The target was thymidine kinase from the Terrabacteria group: MYFLNRNAKIGWVEVITGCMFAGKTEEFIRRIVRLSYAKFKIQVFKPAIDNRYSNDNVVSHSQKSIKAISVNNTKELLAKLAPYTDVVGIDEVQFFDNEIVKVADDLANKGIIVIVNGLDKDFRAEPFLNVEQLMSKAEEVKKLHAICVKCGNLANRTQRLINGKPANYHDPIVLIGEKDKYEARCRHCHEVVY

The starting nanobody, numbered sequentially along its chain, was: QLQLVESGGGLVQAGGSMRLSCAASGSISHDIMGWHRQAPGKQRELVAAILGGNPFYDDSVKGRFTISRDNTKNTVYLQMNSLKVEDTAVYYCARRRYDDPIKLYWGQGTQVTVSS

Here is the predicted structure of the unmutated complex.
Amino acid sequence: MYFLNRNAKIGWVEVITGCMFAGKTEEFIRRIVRLSYAKFKIQVFKPAIDNRYSNDNVVSHSQKSIKAISVNNTKELLAKLAPYTDVVGIDEVQFFDNEIVKVADDLANKGIIVIVNGLDKDFRAEPFLNVEQLMSKAEEVKKLHAICVKCGNLANRTQRLINGKPANYHDPIVLIGEKDKYEARCRHCHEVVY
Amino acid sequence: QLQLVESGGGLVQAGGSMRLSCAASGSISHDIMGWHRQAPGKQRELVAAILGGNPFYDDSVKGRFTISRDNTKNTVYLQMNSLKVEDTAVYYCARRRYDDPIKLYWGQGTQVTVSS
């Protein structure tokens, strides 16, 4: 059960993770909105690199949204953290530098509820190291699943397609461009070429 | 165990339409719901699945079948149009729960027979 007397300064880390299209952003928004009804002071941060919808919003595939502060890195997140914040949300945490892991842990030690949301694996099905480390430190981890677009079974992989074909294993982990298409796939349907 | 109860099956002529329903015990809001079918002598195969508002369809039914859900009634539907003789099968409702998504829960099935 999540509610504790806020005056007791009890913090923790929650990780919402999974592949693309697994519903991570909707779950993230639900948790943040639920806490807003408890009158917590809440700040949500997102990486500036992810501007697909809005610089000032976290937006789910169902178009629900909440306000967010775009930051370039963990240092900027700390500089923009308001005094006496009760809850820190971090969207697309996989795009932050390694310092985010220590910062999330430190904030929780100071009594802040830290909720992060991000991909556990890149398009090669290899772990994002910072998310892997956050999952180890967190009191709660929820690994969400999608539907495989090829076979309809349970999906936990993010398939990258470049011009309709599977991406090369050696392609950059972070790609920004109109040619990239992503879809959810299960372990058996996921493809990477060498 | 969770119960899934299918209804709406029966006999229909080729080219016709039919709607299957699956009533689930408990909330399905965050679950993956689906329909599978098993024709005589064949293995059970996935027909359609839905997570939130995002459907999946097997290629053999795309454009003809529509999966939908009513979370207030904890019910999932399969609208089958332009039915073909090869759609003849026992149709099963399937559920993957949010908190245990690896496990599949099955209904008892409803027969759909498409006559030429």
């Amino acid at each position: 059960m999540y509610f504790l007397n806020r005056n007791a300064k009890i913090g923790w880390v929650e990780v919402i993770t999974g592949c693309m299209f697994a519903g991570k952003t909707e779950e993230f928004i639900r948790r943040i909105v639920r806490l807003s009804y408890a009158k917590f002071k809440i700040q949500v941060f997102k990486p500036a690199i992810d501007n697909r919808y809005s610089n000032d919003n976290v937006v789910s595939h169902s178009q629900k949204s909440i306000k967010a502060i775009s930051v370039n890195n963990t240092k900027e997140l700390l500089a923009k953290l308001a005094p006496y914040t009760d809850v820190v949300g971090i969207d697309e945490v996989q795009f932050f530098d390694n310092e985010i892991v220590k910062v999330a842990d430190d904030l929780a030690n100071k009594g802040i509820i830290v909720i992060v949301n991000g991909l556990d694996k890149d398009f090669r099905a290899e772990p994002f190291l910072n998310v892997e480390q956050l999952m180890s430190k967190a009191e709660e981890v929820k690994k969400l699943h999608a539907i495989c677009v090829k076979c309809g079974n349970l999906a936990n992989r993010t398939q990258r397609l470049i011009n309709g074909k599977p991406a090369n294993y050696h392609d950059p982990i972070v790609l920004i461009g109109e040619k990239d298409k992503y879809e959810a796939r299960c372990r058996h349907c996921h493809e990477v070429v060498y | 165990q969770l119960q899934l109860v299918e209804s709406g099956g029966g006999l229909v002529q080729a080219g016709g339409s039919m709607r299957l329903s699956c009533a689930a015990s408990g909330s399905i809001s965050h679950d993956i719901m689906g329909w599978h079918r098993q024709a005589p002598g064949k293995q059970r195969e996935l027909v359609a699945a839905i997570l939130g508002g995002n459907p999946f369809y097997d290629d053999s039914v795309k454009g003809r079948f529509t999966i939908s859900r009513d979370n207030t009634k904890n019910t999932v539907y399969l609208q089958m149009n332009s039915l073909k003789v090869e759609d003849t099968a026992v149709y099963y409702c399937a559920r993957r729960r949010y908190d245990d998504p690896i496990k599949l829960y099955w209904g008892q099935g409803t027969q759909v027979t498409v006559s030429s």

Every structure here, and every rise or fall in affinity, was a computational estimate, not a measurement.

## Trial 1: Positions 32 and 56

We began with two swaps in the nanobody, p.Ile32Leu in CDR1 and p.Phe56Tyr in CDR2, and predicted affinity fell sharply. In the starting design, both residues lay against the target's strand residue Ile147, and Phe56 also covered the stretch from Val149 to Gly152. The variant could not be placed reliably. Moving a branch point and adding a hydroxyl are modest changes, so the fit may have been tight, though neither swap could be blamed individually. The starting design remained the current lead.

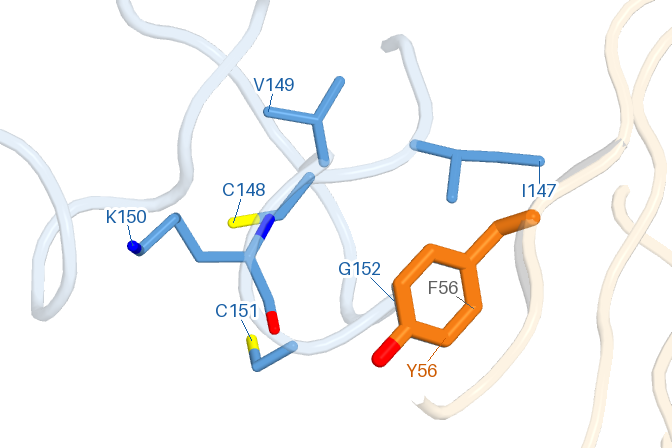
Here p.Phe56Tyr is laid onto the earlier pose, with the old side chain gray, the new one orange and target residues Ile147 to Gly152 blue. The close-ups each come from a single predicted structure, whose polar contacts are dashed; the description keeps to bonds found in a majority of the models.

## Trial 2: Position 50

Next came p.Ile50Pro in CDR2, which was predicted to impair binding severely. Ile50 had only grazed the target's Ile147, yet with proline no dependable binding arrangement emerged. Losing so faint a contact hardly explained that. Proline restricts the backbone and lacks an amide hydrogen, so it may have distorted the support for CDR2.

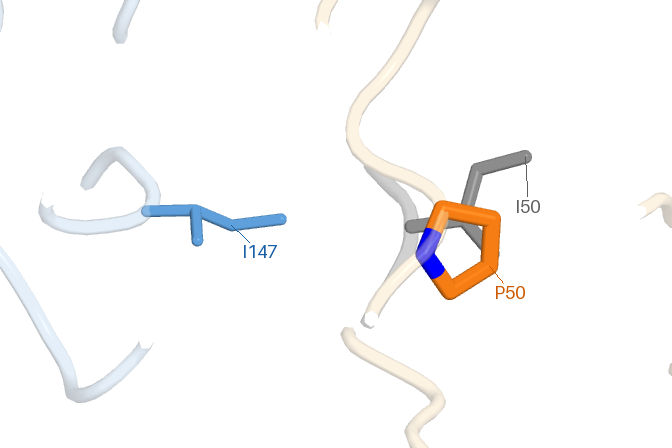
The p.Ile50Pro swap is overlaid on the earlier pose beside target Ile147.

## Trial 3: Positions 51 and 56

With p.Leu51Val and p.Phe56Gln, both in CDR2, the modelled interaction got much weaker. The original side chains had shared the target's Ile147, and without them the binder's position became uncertain. Valine has less reach than leucine, and glutamine puts a polar amide in place of a flat ring. Together they probably left that hydrophobic spot poorly covered.

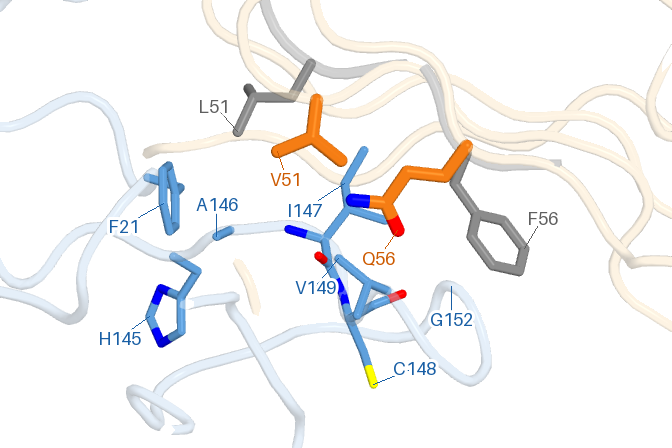
Both p.Leu51Val and p.Phe56Gln appear on the earlier pose, near target Phe21, His145 to Val149, and Gly152.

## Trial 4: Position 56

On its own, p.Phe56Ser was expected to reduce affinity greatly, and here we could pin the effect on one position. The phenyl ring had spanned target Ile147 and the neighbouring loop, whereas the serine variant had no trustworthy placement. A small polar side chain presumably could not bury that surface.

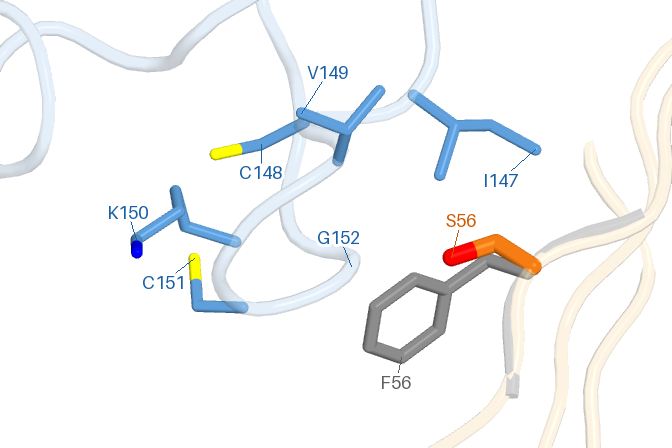
The p.Phe56Ser swap is superimposed on the earlier pose, with target Ile147 to Gly152.

## Trial 5: Positions 98 and 102

Over in CDR3, p.Tyr98Arg and p.Ile102Val together brought a large decrease in predicted affinity. Tyr98 had rested against target Lys142 and Leu144, its backbone hydrogen-bonding to the lysine, while Ile102 just brushed target Leu154. The new complex was too uncertain to read. Arginine near a lysine could have been repelled, but the shorter valine might also have contributed.

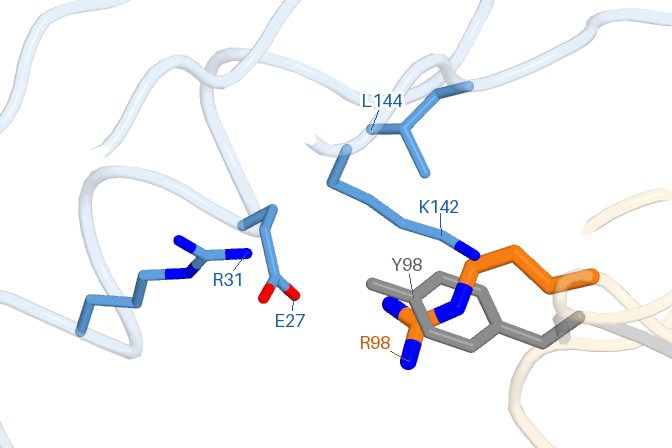
Target Glu27, Arg31, Lys142 and Leu144 surround p.Tyr98Arg, laid onto the earlier pose.

## Trial 6: Positions 56 and 98

When p.Phe56Gly was paired with p.Tyr98Trp, predicted affinity dropped steeply, and no reliable complex was obtained. Glycine removed the ring covering target Ile147 and its adjoining loop, while tryptophan added bulk at the position facing Lys142 and Leu144. Given the serine result, losing Phe56 could have been enough, so we learned little about the tryptophan.

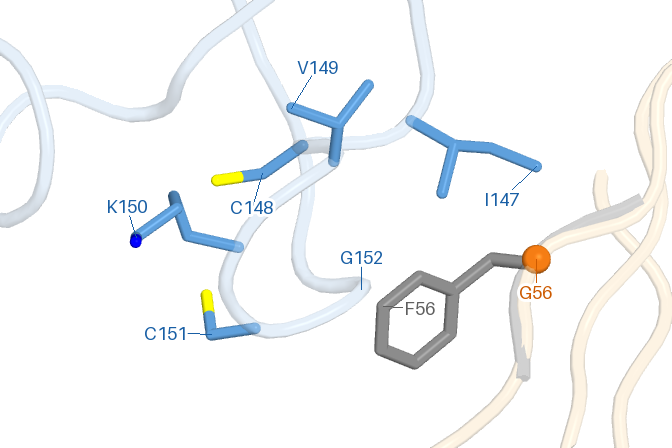
The p.Phe56Gly swap is shown on the earlier pose against target Ile147 to Gly152.

## Trial 7: Positions 30 and 102

When p.His30Phe in CDR1 was paired with p.Ile102Phe in CDR3, predicted affinity rose sharply. His30 had touched Arg30 on a target helix, and Phe30 extended that contact to Glu26 and Glu27. Where Ile102 had skimmed target Leu154, Phe102 settled against both it and His145. The binder's Tyr98 also gained a hydrogen bond to target Arg30 and let go of Leu144.

Even charged side chains have hydrocarbon stems for a ring to rest on, so extra buried surface was a plausible explanation, although the swaps could not be credited separately. Both were carried forward in the current lead.

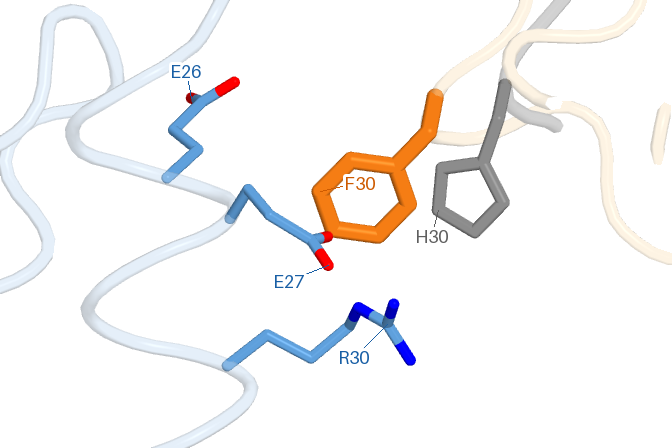
The p.His30Phe swap is shown with target Glu26, Glu27 and Arg30.

## Trial 8: Position 51

On that background, p.Leu51Phe in CDR2 was predicted to impair binding heavily. In the current lead, Leu51 sat against both Ala22 and Ile147 of the target. With phenylalanine, the binder could not be positioned with any certainty, perhaps because the rigid ring did not fit the space between them.

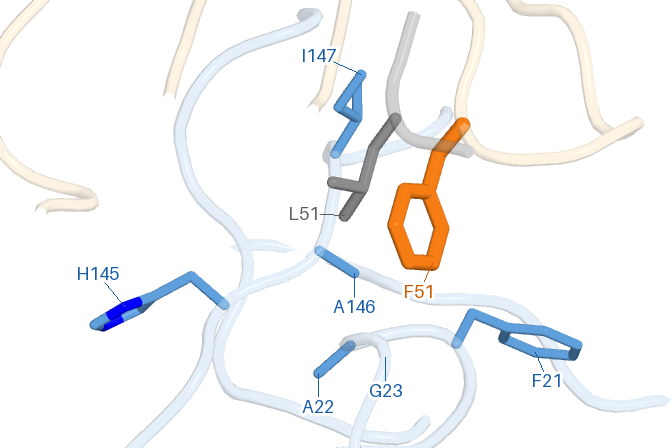
Here p.Leu51Phe appears among target Phe21 to Gly23 and His145 to Ile147.

## Trial 9: Position 96

The CDR3 swap p.Arg96Lys made the modelled interaction far weaker. Arg96 had leaned on target Leu154, and the lysine variant yielded no convincing arrangement. Since both are positively charged, arginine's length or flat guanidinium group may have mattered, either against the leucine or in shaping CDR3.

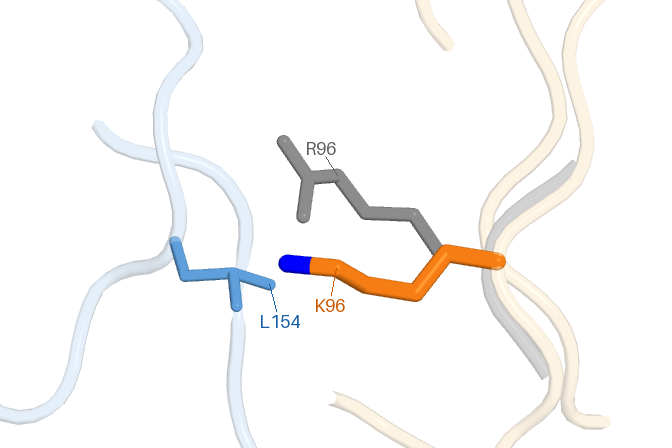
The p.Arg96Lys swap is laid onto the earlier pose next to target Leu154.

## Trial 10: Position 99

With p.Asp99Tyr, also in CDR3, predicted affinity decreased. Asp99 had scarcely reached target Lys142, whereas Tyr99 lay against it, and the binder's Tyr98 regained target Leu144. Those added contacts did not explain the loss. One possibility was that a negative charge near the lysine had been worth more than the extra packing.

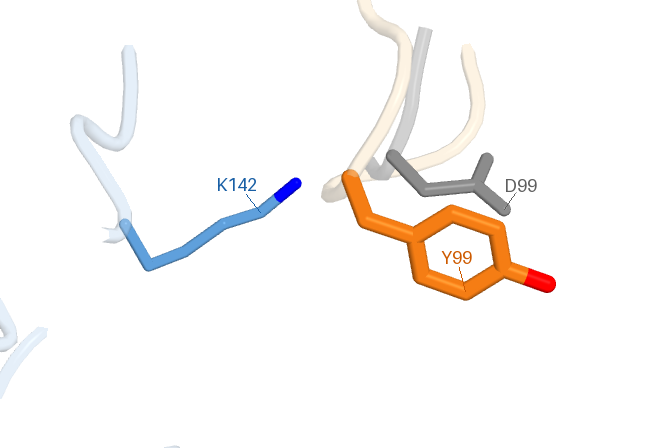
Here p.Asp99Tyr is drawn beside target Lys142.

## Trial 11: Positions 30 and 51

Combining p.Phe30Trp with p.Leu51Phe was expected to reduce affinity by a wide margin. Phe30 had covered the target helix, and Leu51 had bridged Ala22 and Ile147, but their replacements could not be located reliably. Because p.Leu51Phe had already done similar damage alone, we could not tell whether position 30 tolerated tryptophan.

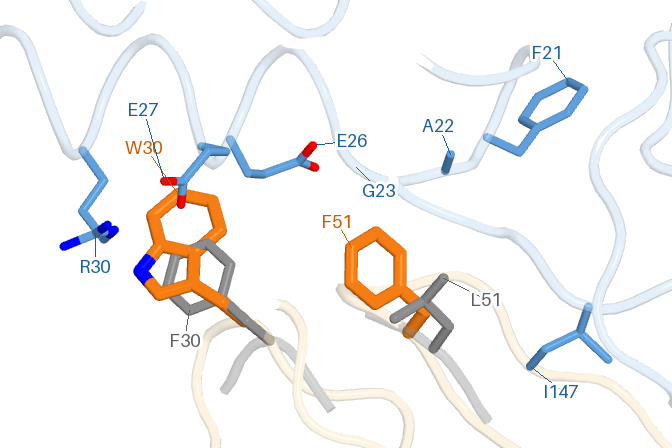
The p.Phe30Trp and p.Leu51Phe swaps appear with target Phe21 to Gly23, Glu26, Glu27, Arg30 and Ile147.

## Trial 12: Positions 32 and 50

After p.Ile32Arg in CDR1 and p.Ile50Leu in CDR2, predicted affinity fell a long way. Both isoleucines had met target Ile147, Ile50 only faintly, and the variant had no well-defined binding mode. Burying a charge against that hydrophobic residue would probably have been costly, though the leucine could also have disturbed CDR2.

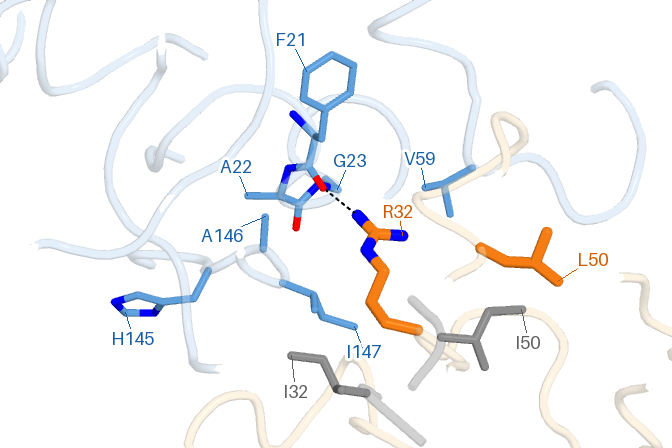
Target Phe21 to Gly23, Val59 and His145 to Ile147 are drawn around p.Ile32Arg and p.Ile50Leu.

## Trial 13: Position 101

Back in CDR3, p.Pro101Phe weakened the modelled interaction greatly. Phenylalanine touched target His145 and Leu154, just as proline had, but the binder's Tyr98 lost its hydrogen bond to target Arg30. So the larger ring found no new partners, and giving up proline's rigidity may have unsettled the loop.

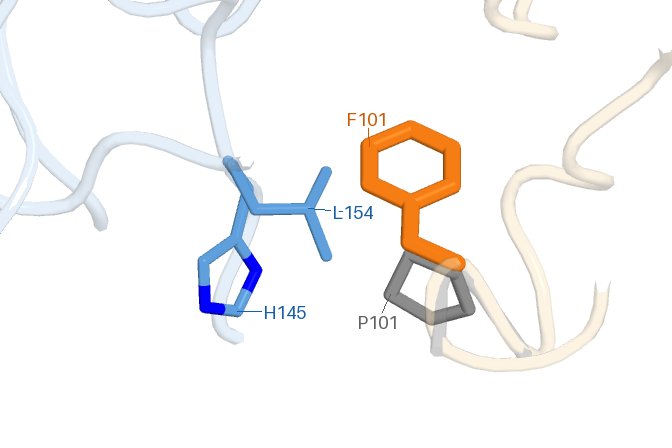
The p.Pro101Phe swap is shown against target His145 and Leu154.

## Trial 14: Position 52

In CDR2, p.Gly52Phe was predicted to improve binding greatly. Glycine had made no lasting contact, while Phe52 reached the target's loop residue Gly23 and helix residue Glu26. Meanwhile, the binder's Tyr98 moved its hydrogen bond from target Arg30 to Glu27 and nestled against Glu27 and Leu144.

A target glycine leaves its backbone accessible to a flat ring, so Phe52 probably covered previously unused surface, with possible help from the Tyr98 rearrangement. This variant, retaining Phe30 and Phe102, became the current lead.

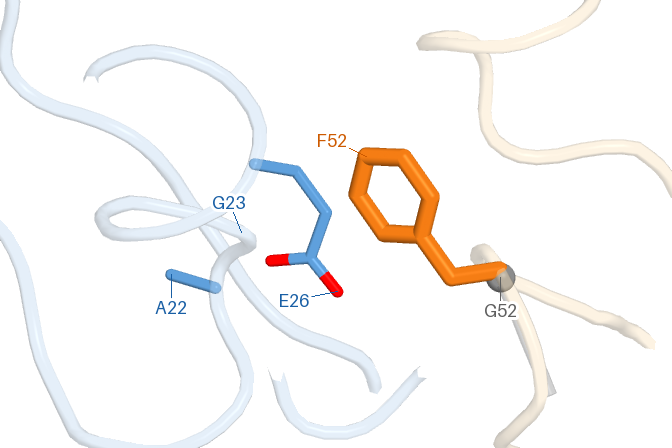
Here p.Gly52Phe is drawn with target Ala22, Gly23 and Glu26.

## Trial 15: Positions 30 and 102

With p.Phe30Ser and p.Phe102Ser, predicted affinity decreased steeply. Neither serine kept a steady hold, whereas the rings had covered the target helix and the His145 and Leu154 patch. The binder's Leu51 also traded target Ala22 for Ala146, and Tyr98 lost its contact and hydrogen bond with Glu27. This supported the value of the rings as a pair, without telling us which mattered more.

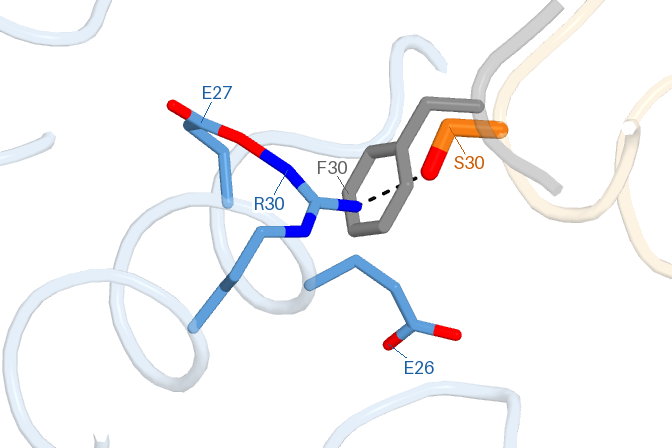
The p.Phe30Ser swap appears beside target Glu26, Glu27 and Arg30.

## Trial 16: Positions 98 and 101

The CDR3 swaps p.Tyr98Asn and p.Pro101Trp were expected to reduce affinity strongly. Asn98 gave up tyrosine's contacts with target Glu27 and Lys142, kept Leu144, and hydrogen-bonded to the backbone of Ala22 and His145. Trp101 touched target His145 as well as Leu154, proline's partner in the current lead.

Elsewhere, the binder's Asp99 formed a salt bridge with target Lys142, but its Arg97 came close to that same positive charge. Phe30 lost target Glu27, and Phe102 lost His145 and Leu154. The new polar bonds apparently could not repay the lost packing and likely repulsion.

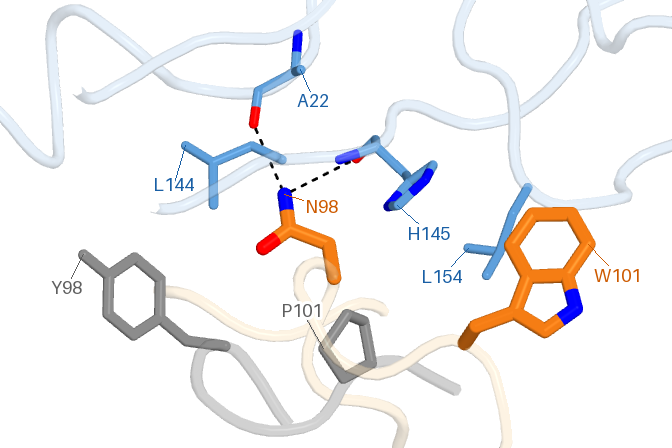
The p.Tyr98Asn and p.Pro101Trp swaps are shown with target Ala22, Leu144, His145 and Leu154, the old binder laid onto the new pose.

## What the predictions favored

The best design overall came from trial 14. It carried p.His30Phe, p.Gly52Phe and p.Ile102Phe, with a confidently modelled interface and far higher predicted affinity than the start.

Its sequence was: QLQLVESGGGLVQAGGSMRLSCAASGSISFDIMGWHRQAPGKQRELVAAILFGNPFYDDSVKGRFTISRDNTKNTVYLQMNSLKVEDTAVYYCARRRYDDPFKLYWGQGTQVTVSS

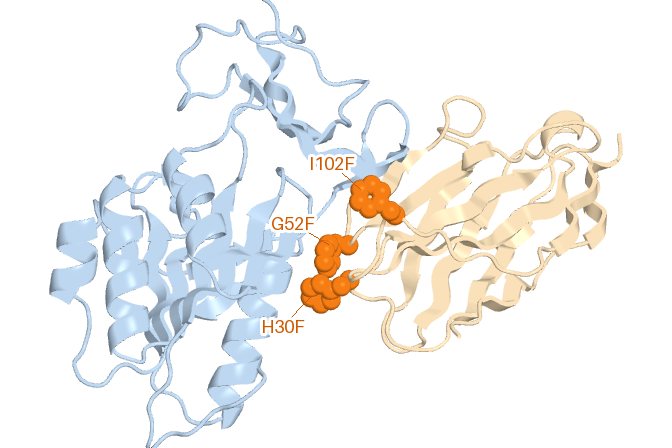
The whole final complex shows the target in pale blue, the binder in pale orange and the side chains that differ from the start as orange spheres.

So what did this target want? The predictions favored a snug hydrophobic cluster around its Ile147, made of the binder's Ile32, Leu51 and Phe56, with framework Leu46 nearby on target Gly152. They favored aromatic rings around that core: Phe30 and Phe52 at the helix bearing Glu26, and Phe102 over His145 and Leu154, although positions 30 and 102 were only tested together. In CDR3, they favored keeping Arg96 and Pro101 against target Leu154, Tyr98 between Glu27 and Lys142, and Asp99 near that lysine.

They argued against shrinking the rings, adding bulk at positions 51 or 101, and putting proline at 50 or lysine at 96. Less certainly, they also disfavored arginine at 32 or 98. Overall, predicted binding benefited when added rings reached uncovered target surface and the existing core stayed intact.